# Tuning a nanobody against an Erysipelothrix thioredoxin family protein

The starting design is a 124-residue nanobody that lies along a helix near the C-terminus of its target, a thioredoxin family protein from Erysipelothrix sp. All structures and outcomes here are computed from models of the interface, not measured.

Target sequence: MKTLLFPTGKHLVEVPCNTCDATYSLSEVAHRVAQKFENIEYHLLPMDEQLPEIAKAWDVTQVPALVLIDEGEIVGKVHGYQPDEILELYIQAKMKEEIY

Starting nanobody: EVQLVESGGGLVQPGGSLRLSCAASGRISNILAMGWYRQAPGKGRELVAGIVWEDDRKGYADSVKGRFTISRDNAKNTLYLQMNSLRPEDTAVYYCAFLEEGEGGDFFGIRAYWGQGTLVTVSS

A model of the two together, with the target as the first chain:
Amino acid sequence: MKTLLFPTGKHLVEVPCNTCDATYSLSEVAHRVAQKFENIEYHLLPMDEQLPEIAKAWDVTQVPALVLIDEGEIVGKVHGYQPDEILELYIQAKMKEEIY
Amino acid sequence: EVQLVESGGGLVQPGGSLRLSCAASGRISNILAMGWYRQAPGKGRELVAGIVWEDDRKGYADSVKGRFTISRDNAKNTLYLQMNSLRPEDTAVYYCAFLEEGEGGDFFGIRAYWGQGTLVTVSS
Repeated sequence: MKTLLFPTGKHLVEVPCNTCDATYSLSEVAHRVAQKFENIEYHLLPMDEQLPEIAKAWDVTQVPALVLIDEGEIVGKVHGYQPDEILELYIQAKMKEEIY
Repeated sequence: EVQLVESGGGLVQPGGSLRLSCAASGRISNILAMGWYRQAPGKGRELVAGIVWEDDRKGYADSVKGRFTISRDNAKNTLYLQMNSLRPEDTAVYYCAFLEEGEGGDFFGIRAYWGQGTLVTVSS
């Protein structure tokens, strides 16, 4: 699936959930894990009027979600909390990266 | 229903070698990747080595590169970790994991299956 929002580079893009328990923040996990890869950037989509349309276009049916984008291609999607070490292997597989 | 069983852990002197095995039983319909993890006392669980199902691409943590080798035997549904030149800091419980992805690349994300762990102790 292609997207115009992140046309180049590697991105971890969070589609947020405003009603979820803050103790298990996907944002903190995604930010930490992205730092372990040299060329992957983390982004949190703003909670504005465009968010539902983006989620629909990306076929994101449950939130919070982390969408993996490589050169404009959606290569993976993860819903909900994932431990750092599981997400690391998932990214390695989906984005052809090694961890440091 | 899926079960992973690690074996091969034990006590070994520094500089020694061990070979860990992880046998999978049951059905996993869409394996994405497999990995070896370790957890030392008082520390978080860390990825040590991974292998991608589709293309056999391998990755290693810097602390084990050149000493550890991940491999698999698809006919036996078994994952291996050859550990050479072992050091006291390699002492940990080692876990294998198989990562399953939903069919058709669906949004439901990652399902991880874990073994019970096998203890590796590197000491004089």

Numbering runs sequentially along each chain, with no antibody scheme, and mutations are always in the binder.

Binder residues L32, A33, V52, L99, I110 and A112 cover the target helix's I86, L89, Y90 and A93, helped by framework residues L47 and W114. Binder Y37 hydrogen-bonds to the backbone of target E85, while binder E101 and K65 form salt bridges with target K94 and E98, respectively. Each mutant is built on and compared with the working design, meaning the best one so far.

## CDR3 and CDR1 on the helix

L99T/A112P changes two residues resting on target I86, with the leucine also reaching L89. The pair is predicted to decrease affinity sharply, and the model finds no reliable pose. Threonine offers less hydrophobic surface and proline constrains the backbone, so either could be responsible.

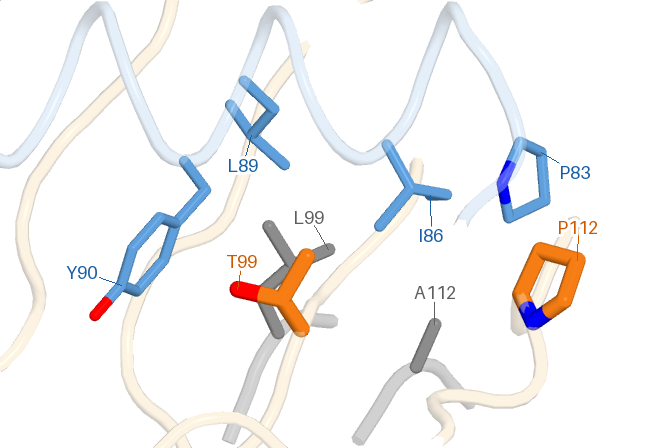
L99T/A112P beside target I86, L89 and Y90, with old side chains gray, new ones orange and target residues blue. These views use one predicted model apiece and draw its polar contacts as dashes; the description keeps to bonds found in a majority of the models.

L99V/F107I/G109D shortens the same leucine and replaces two residues that only graze the target's K77–H79 strand. The model expects binding to fall. Binder I107 gains a backbone hydrogen bond to target K77 and contact with Y90, but V99 no longer reaches target L89. Binder K65 also loses its salt bridge and E101 its hydrogen bond to Y90, and these losses apparently outweigh the gains.

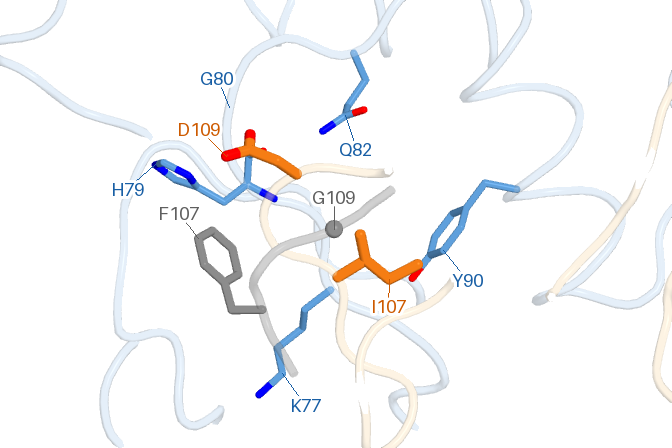
F107I and G109D near target K77, H79, Q82 and Y90, with the old binder overlaid on the new pose.

M34W/E101W replaces a methionine that skims target L89 and the glutamate that bonds to target Y90 and K94. Compared with the working design, it is predicted to reduce affinity greatly. W34 stays marginal and W101 finds no lasting partner, so the likely cost is the glutamate's polar contacts, although bulk at 34 could also disturb the nanobody's core.

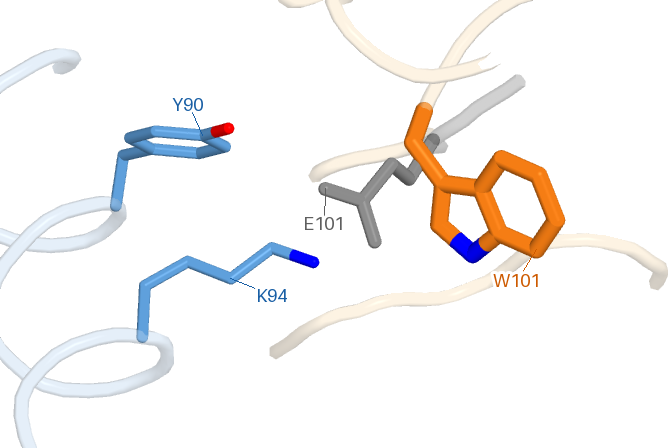
E101W beside target Y90 and K94.

L32R/E101T/G109R/I110T alters that glutamate, the peripheral G109 and two hydrophobic contacts: L32 on target Y90, A93 and K94, and I110 on target Q82, I86 and Y90. This sequence is modelled as binding far more loosely, with no dependable placement. Polar replacements probably suit the hydrophobic helix face poorly, and R32 may repel target K94.

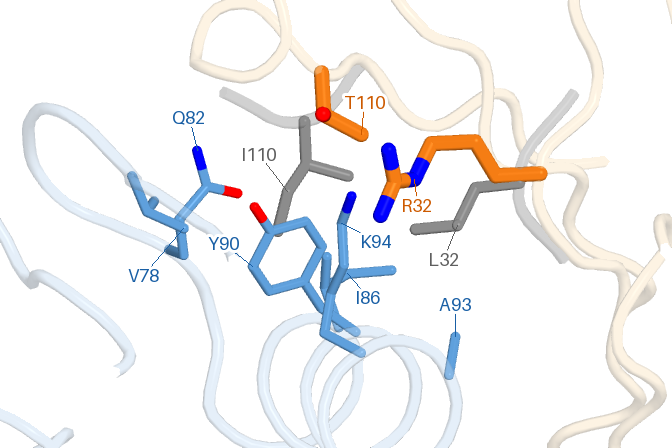
I110T and L32R overlaid on the earlier pose, near target I86, Y90, A93 and K94.

## The C-terminal tail and the K77 strand

In M34K/R57F/G104F/G109N, the well-connected residue is R57, which hydrogen-bonds to the backbone of target Q92 and A93 and leans on K96. The other three touch little or nothing. In silico, the set should raise affinity, and it becomes the working design.

F57 keeps only the K96 contact, and the other new side chains remain peripheral. Elsewhere, binder D55 gains a salt bridge with target K96, and the backbones of binder G50 and Y60 bond to target Q92 and E98. Removing a positive charge beside K96 may let CDR2 settle better, but no single mutation can take the credit.

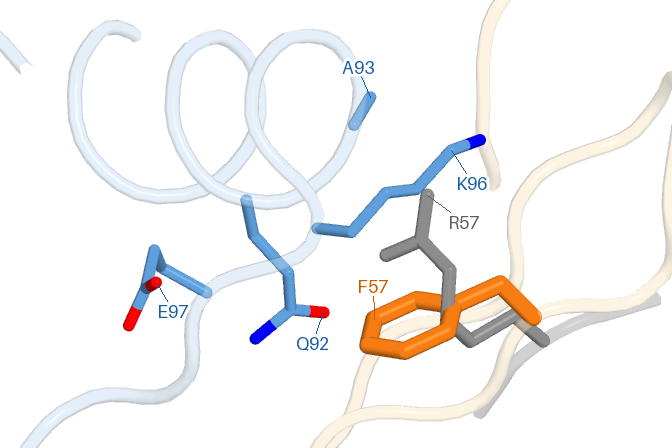
R57F among target Q92, A93, K96 and E97.

D106G/F108S removes an aspartate that brushes target T61 and a phenylalanine lying against target K77. The change increases predicted affinity and is carried forward.

S108 pairs backbone to backbone with target K77, and it touches and hydrogen-bonds to Y90, a bond that binder E101 gives up. Neighbouring F107 gains contacts with target V60, A65 and K77. The two smaller residues plausibly let CDR3 lie along the strand and seat that ring.

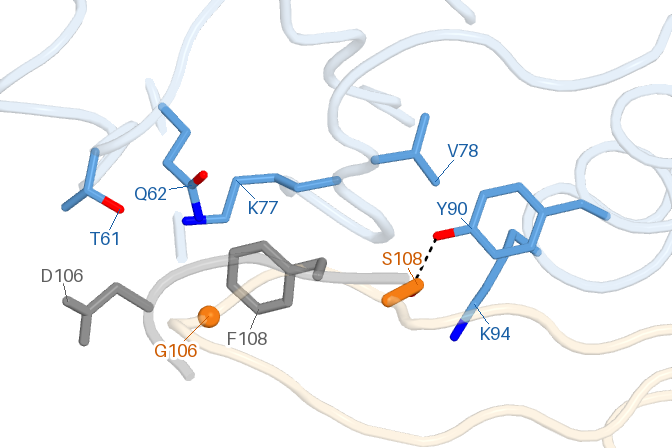
F108S and D106G near target T61, K77 and Y90.

## Around target Y90

L32E/D55Y/K58R/I110Y changes two residues on target Y90 (L32 and I110), the aspartate paired with target K96, and a lysine at the fringe of target E98. The model expects binding to fall steeply. E32 forms a salt bridge with target K94, and Y110 spreads onto V78 and hydrogen-bonds to Q82. These gains seem unable to repay the lost leucine packing, the K96 bridge and another bridge from binder R45 to target E85.

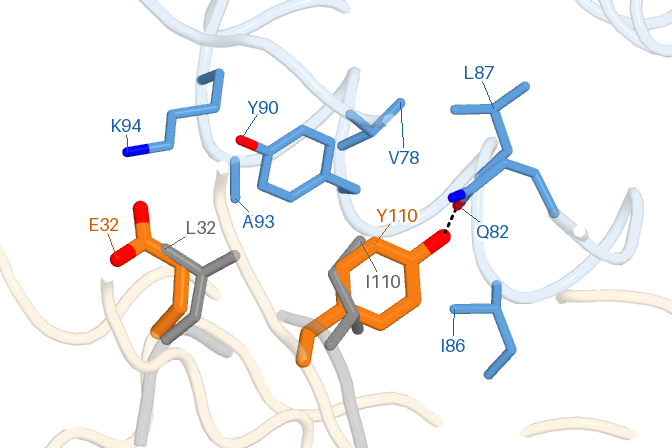
I110Y and L32E near target V78, Q82, I86, Y90 and K94.

L32Q/I51Y/S108A replaces the same leucine, an isoleucine just reaching target Q92, and the serine bonded to target K77 and Y90. It is predicted to reduce affinity greatly. Q32 retains target A93 and K94 but leaves Y90, and Y51 has no stable contact. A108 keeps the backbone pairing but lacks the hydroxyl for Y90. Poorer engagement of that tyrosine is a plausible cause, even though binder E101 bonds to it again.

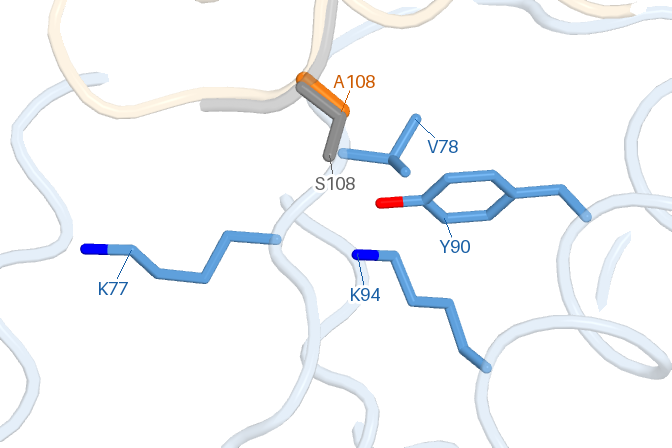
S108A beside target K77, V78 and Y90.

L32V/D55A/F107R/I110T trims both aliphatic contacts with target Y90, removes K96's partner and replaces F107, which now sits among target V60, Q62, A65, K77, V78 and H79. The mutant is computed to bind much more loosely, and its pose is uncertain. An arginine beside target K77, combined with thinner helix packing, probably weakens several anchors at once.

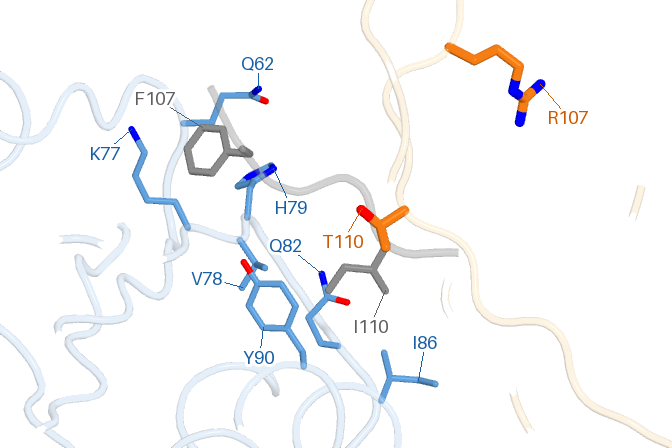
F107R and I110T overlaid on the earlier pose, near target Q62, K77, H79, I86 and Y90.

L32E/G59D/G105L/F107L changes the helix contact L32, the strand contact F107 and two glycines, G59 skimming target Q92 and E98 and G105 skimming T61. In silico, this should lower affinity substantially. No convincing complex emerges, so contacts cannot explain the result, though L32E again puts a charge on a largely hydrophobic patch.

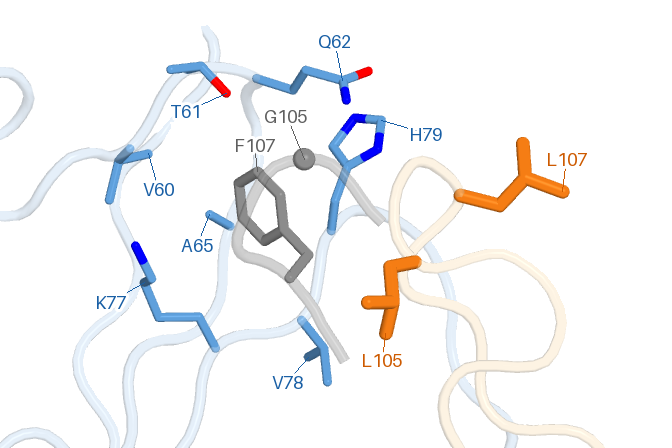
F107L and G105L overlaid on the earlier pose, near target V60, T61, A65 and K77.

E54L/G105D/S108T changes residues at the edges of target K96 and T61 and adds a methyl group to the serine between K77 and Y90. Predicted affinity decreases. L54 and D105 make no lasting contact, while T108 loses both hydrogen bonds and merely grazes K77. A branched side chain may fit this spot less well than serine.

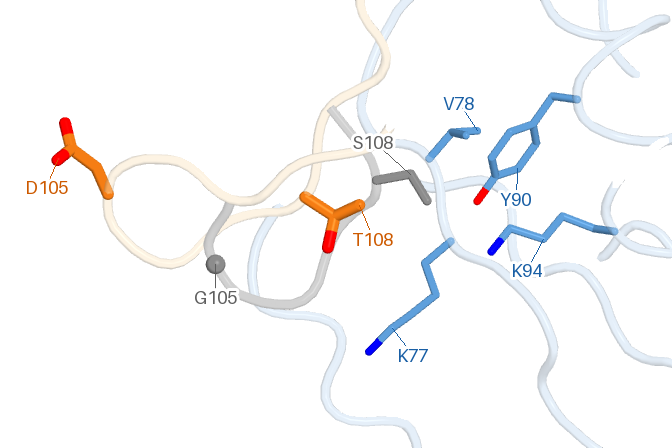
S108T and G105D with target K77, V78, Y90 and K94.

E54S/G102L/I110L changes the same outlying glutamate, a glycine without a target partner, and the isoleucine on target I86 and Y90. The model expects binding to rise, and all three mutations enter the working design.

L110 keeps both helix contacts and adds target V78, while S54 and L102 stay off the target. Binder Y37 and W114 lose contact with target L89 and I86, respectively. Leucine's shape may bridge helix and strand better, although indirect effects of the other two mutations remain possible.

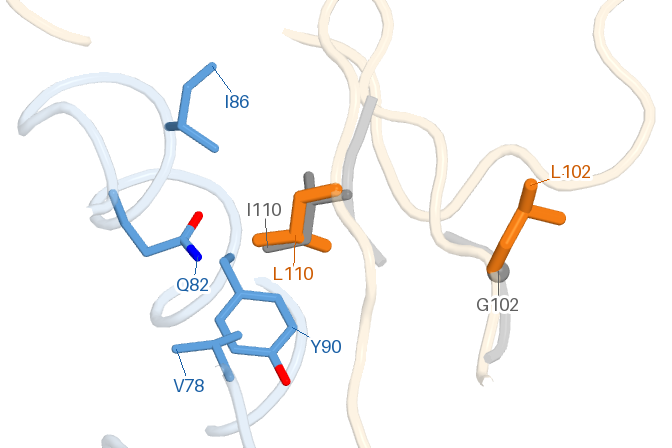
I110L and G102L with target V78, Q82, I86 and Y90.

## The CDR3 tip and the CDR2 flank

F57A/E101R/G106A/F107Y alters the ring on target K96, the glutamate paired with K94, a glycine close to K77 and the ring seated by V60 and A65. Against the working design, it is predicted to reduce affinity severely, leaving no trustworthy pose. Charge reversal opposite target K94 is a natural suspect, but the four effects cannot be separated.

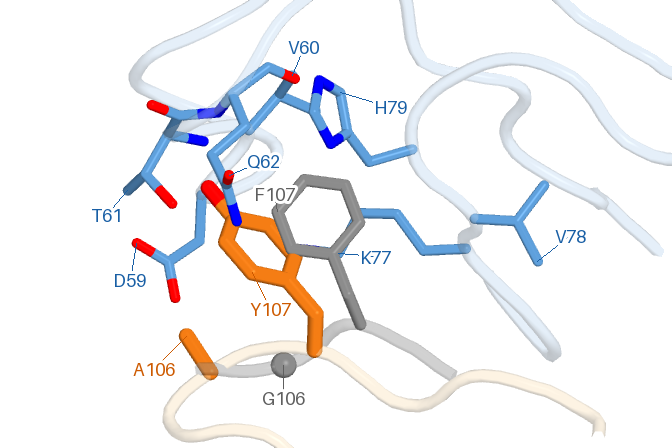
F107Y and G106A overlaid on the earlier pose, near target V60, T61, Q62 and K77.

G59S/L99I/G106A/S108P replaces two glycines with only glancing contacts, the leucine now on target L89 and Y90, and the serine bonded to K77 and Y90. This sequence is modelled as binding far more loosely. S59 gains a hydrogen bond to target Q92, binder I99 adds target I86, and A106 meets T61. However, P108 loses both hydrogen bonds, and binder G50 and Y60 lose theirs. Proline has neither a backbone NH nor a hydroxyl, which likely explains part of the drop.

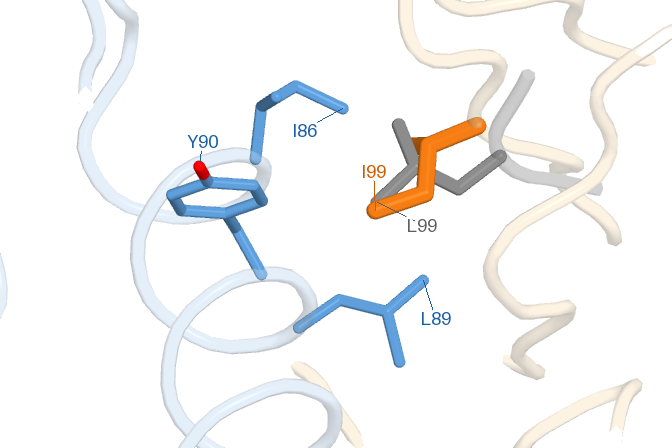
L99I against target I86, L89 and Y90.

K34R/G50N/D55Y/F107Y changes a lysine skimming target L89, the glycine bonded to Q92, the aspartate paired with K96, and the seated F107. In silico, it should lower affinity markedly. N50 still bonds to Q92, but R34 and Y55 have no stable partners. Y107 hydrogen-bonds to the backbone of target T61 and Q62 while leaving V60 and A65. That shift, the missing salt bridge and lost helix contacts from binder Y37 and L47 could all contribute.

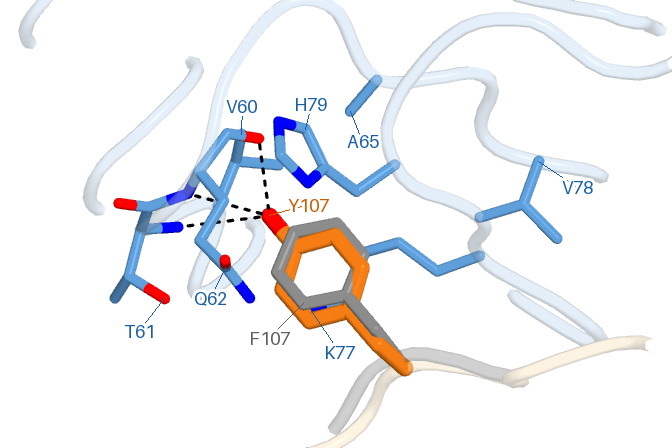
F107Y among target V60, T61, Q62, A65 and K77.

I51V/S108T/A112V modifies an isoleucine off the interface, the serine linking target K77 and Y90, and the alanine on I86. Predicted affinity decreases sharply. V51 remains out of contact and V112 stays on I86. T108 bonds to the K77 backbone but leaves Y90, which binder E101 picks up, and F107 slips off target V60 and A65. Threonine again seems to shift the loop, though the valines may share the blame.

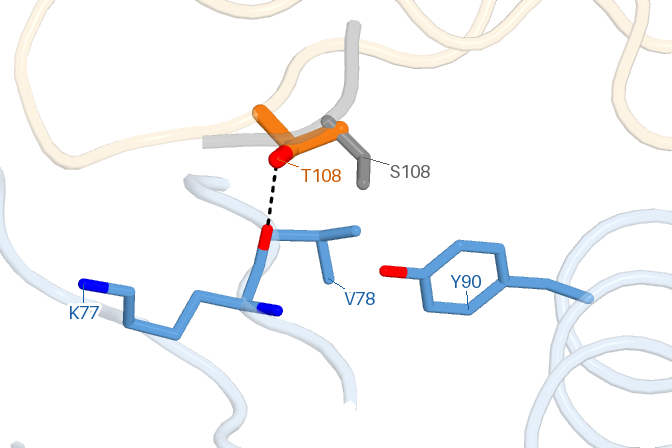
S108T beside target K77, V78 and Y90.

G50Y/F57W/F107I/L110F enlarges the residues at target Q92, K96 and the V78–I86–Y90 patch, and removes the ring by V60 and A65. The model expects binding to fall a long way. Y50 gains extensive contacts, W57 stays on K96 and F110 adds target Q82, yet I107 misses V60 and A65. Binder Y60 and D62 also lose their backbone bonds to the target's tail, and D62 ends up near the like-charged E98. The extra bulk may be displacing the tail.

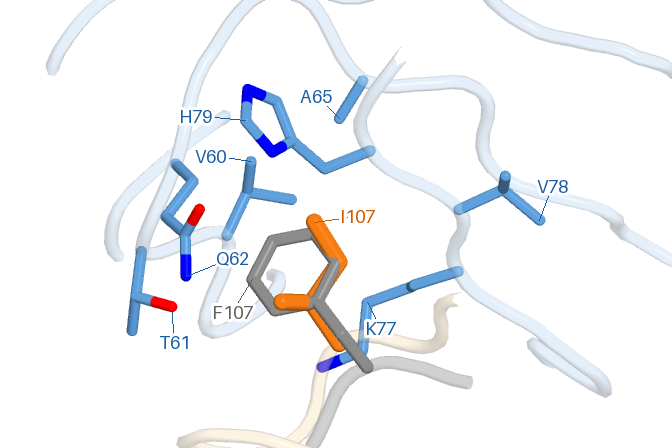
F107I among target V60, Q62, A65, K77 and H79.

L32I/F57R swaps the leucine on target Y90, A93 and K94 for its isomer and restores the original arginine beside K96. It is predicted to reduce affinity. I32 touches only Y90. R57 recovers its bonds to the Q92 and A93 backbone, but binder D55 loses its K96 salt bridge and D62 its bond to target I99. This fits the idea that arginine here interferes with the bridge, although reduced packing at 32 could matter as much.

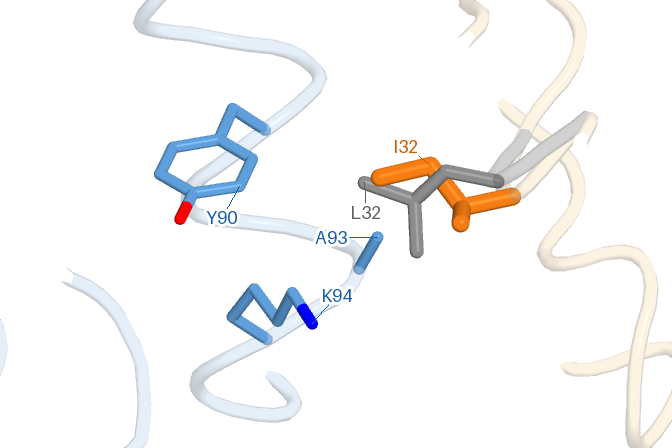
L32I beside target Y90, A93 and K94.

## The whole interface

The best design combines M34K/R57F/G104F/G109N, D106G/F108S and E54S/G102L/I110L. It is predicted to bind far better than the start, with a confidently modelled interface.

Final nanobody: EVQLVESGGGLVQPGGSLRLSCAASGRISNILAKGWYRQAPGKGRELVAGIVWSDDFKGYADSVKGRFTISRDNAKNTLYLQMNSLRPEDTAVYYCAFLEELEFGGFSNLRAYWGQGTLVTVSS

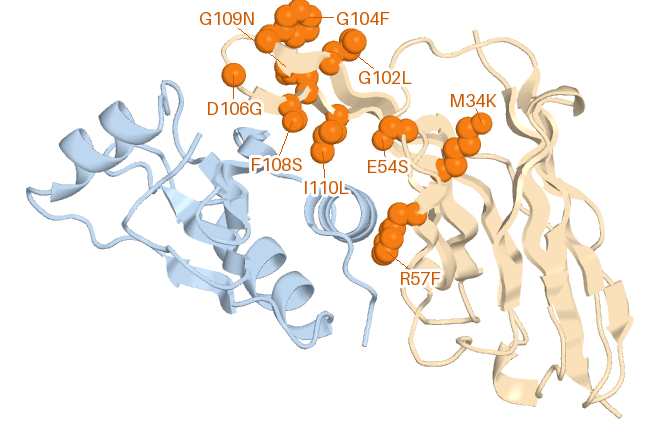
The final complex, with the target pale blue, the binder pale orange and side chains that differ from the start as orange spheres.

Every mutant carries several mutations, so preferences at single positions are inferences. On the target helix, the predictions favor aliphatic cover from binder L32, L99 and L110, supported by A33, V52 and A112. At the K77 strand, they favor glycine at binder position 106, a phenylalanine at 107 that reaches target V60 and A65, and a serine at 108 that bonds to both K77 and Y90.

Around this core, they favor complementary charges: binder E101 and D55 opposite target K94 and K96, and binder R45 and K65 opposite target E85 and E98. An uncharged F57 and a small G50 accompany the binder's backbone bonds to the target's tail.

The predictions argue against polar or β-branched residues at binder position 32, β-branched ones at 99, replacing F107 or S108, and giving up the acids at 55 and 101. New contacts elsewhere repeatedly fail to make up for disturbing these anchors.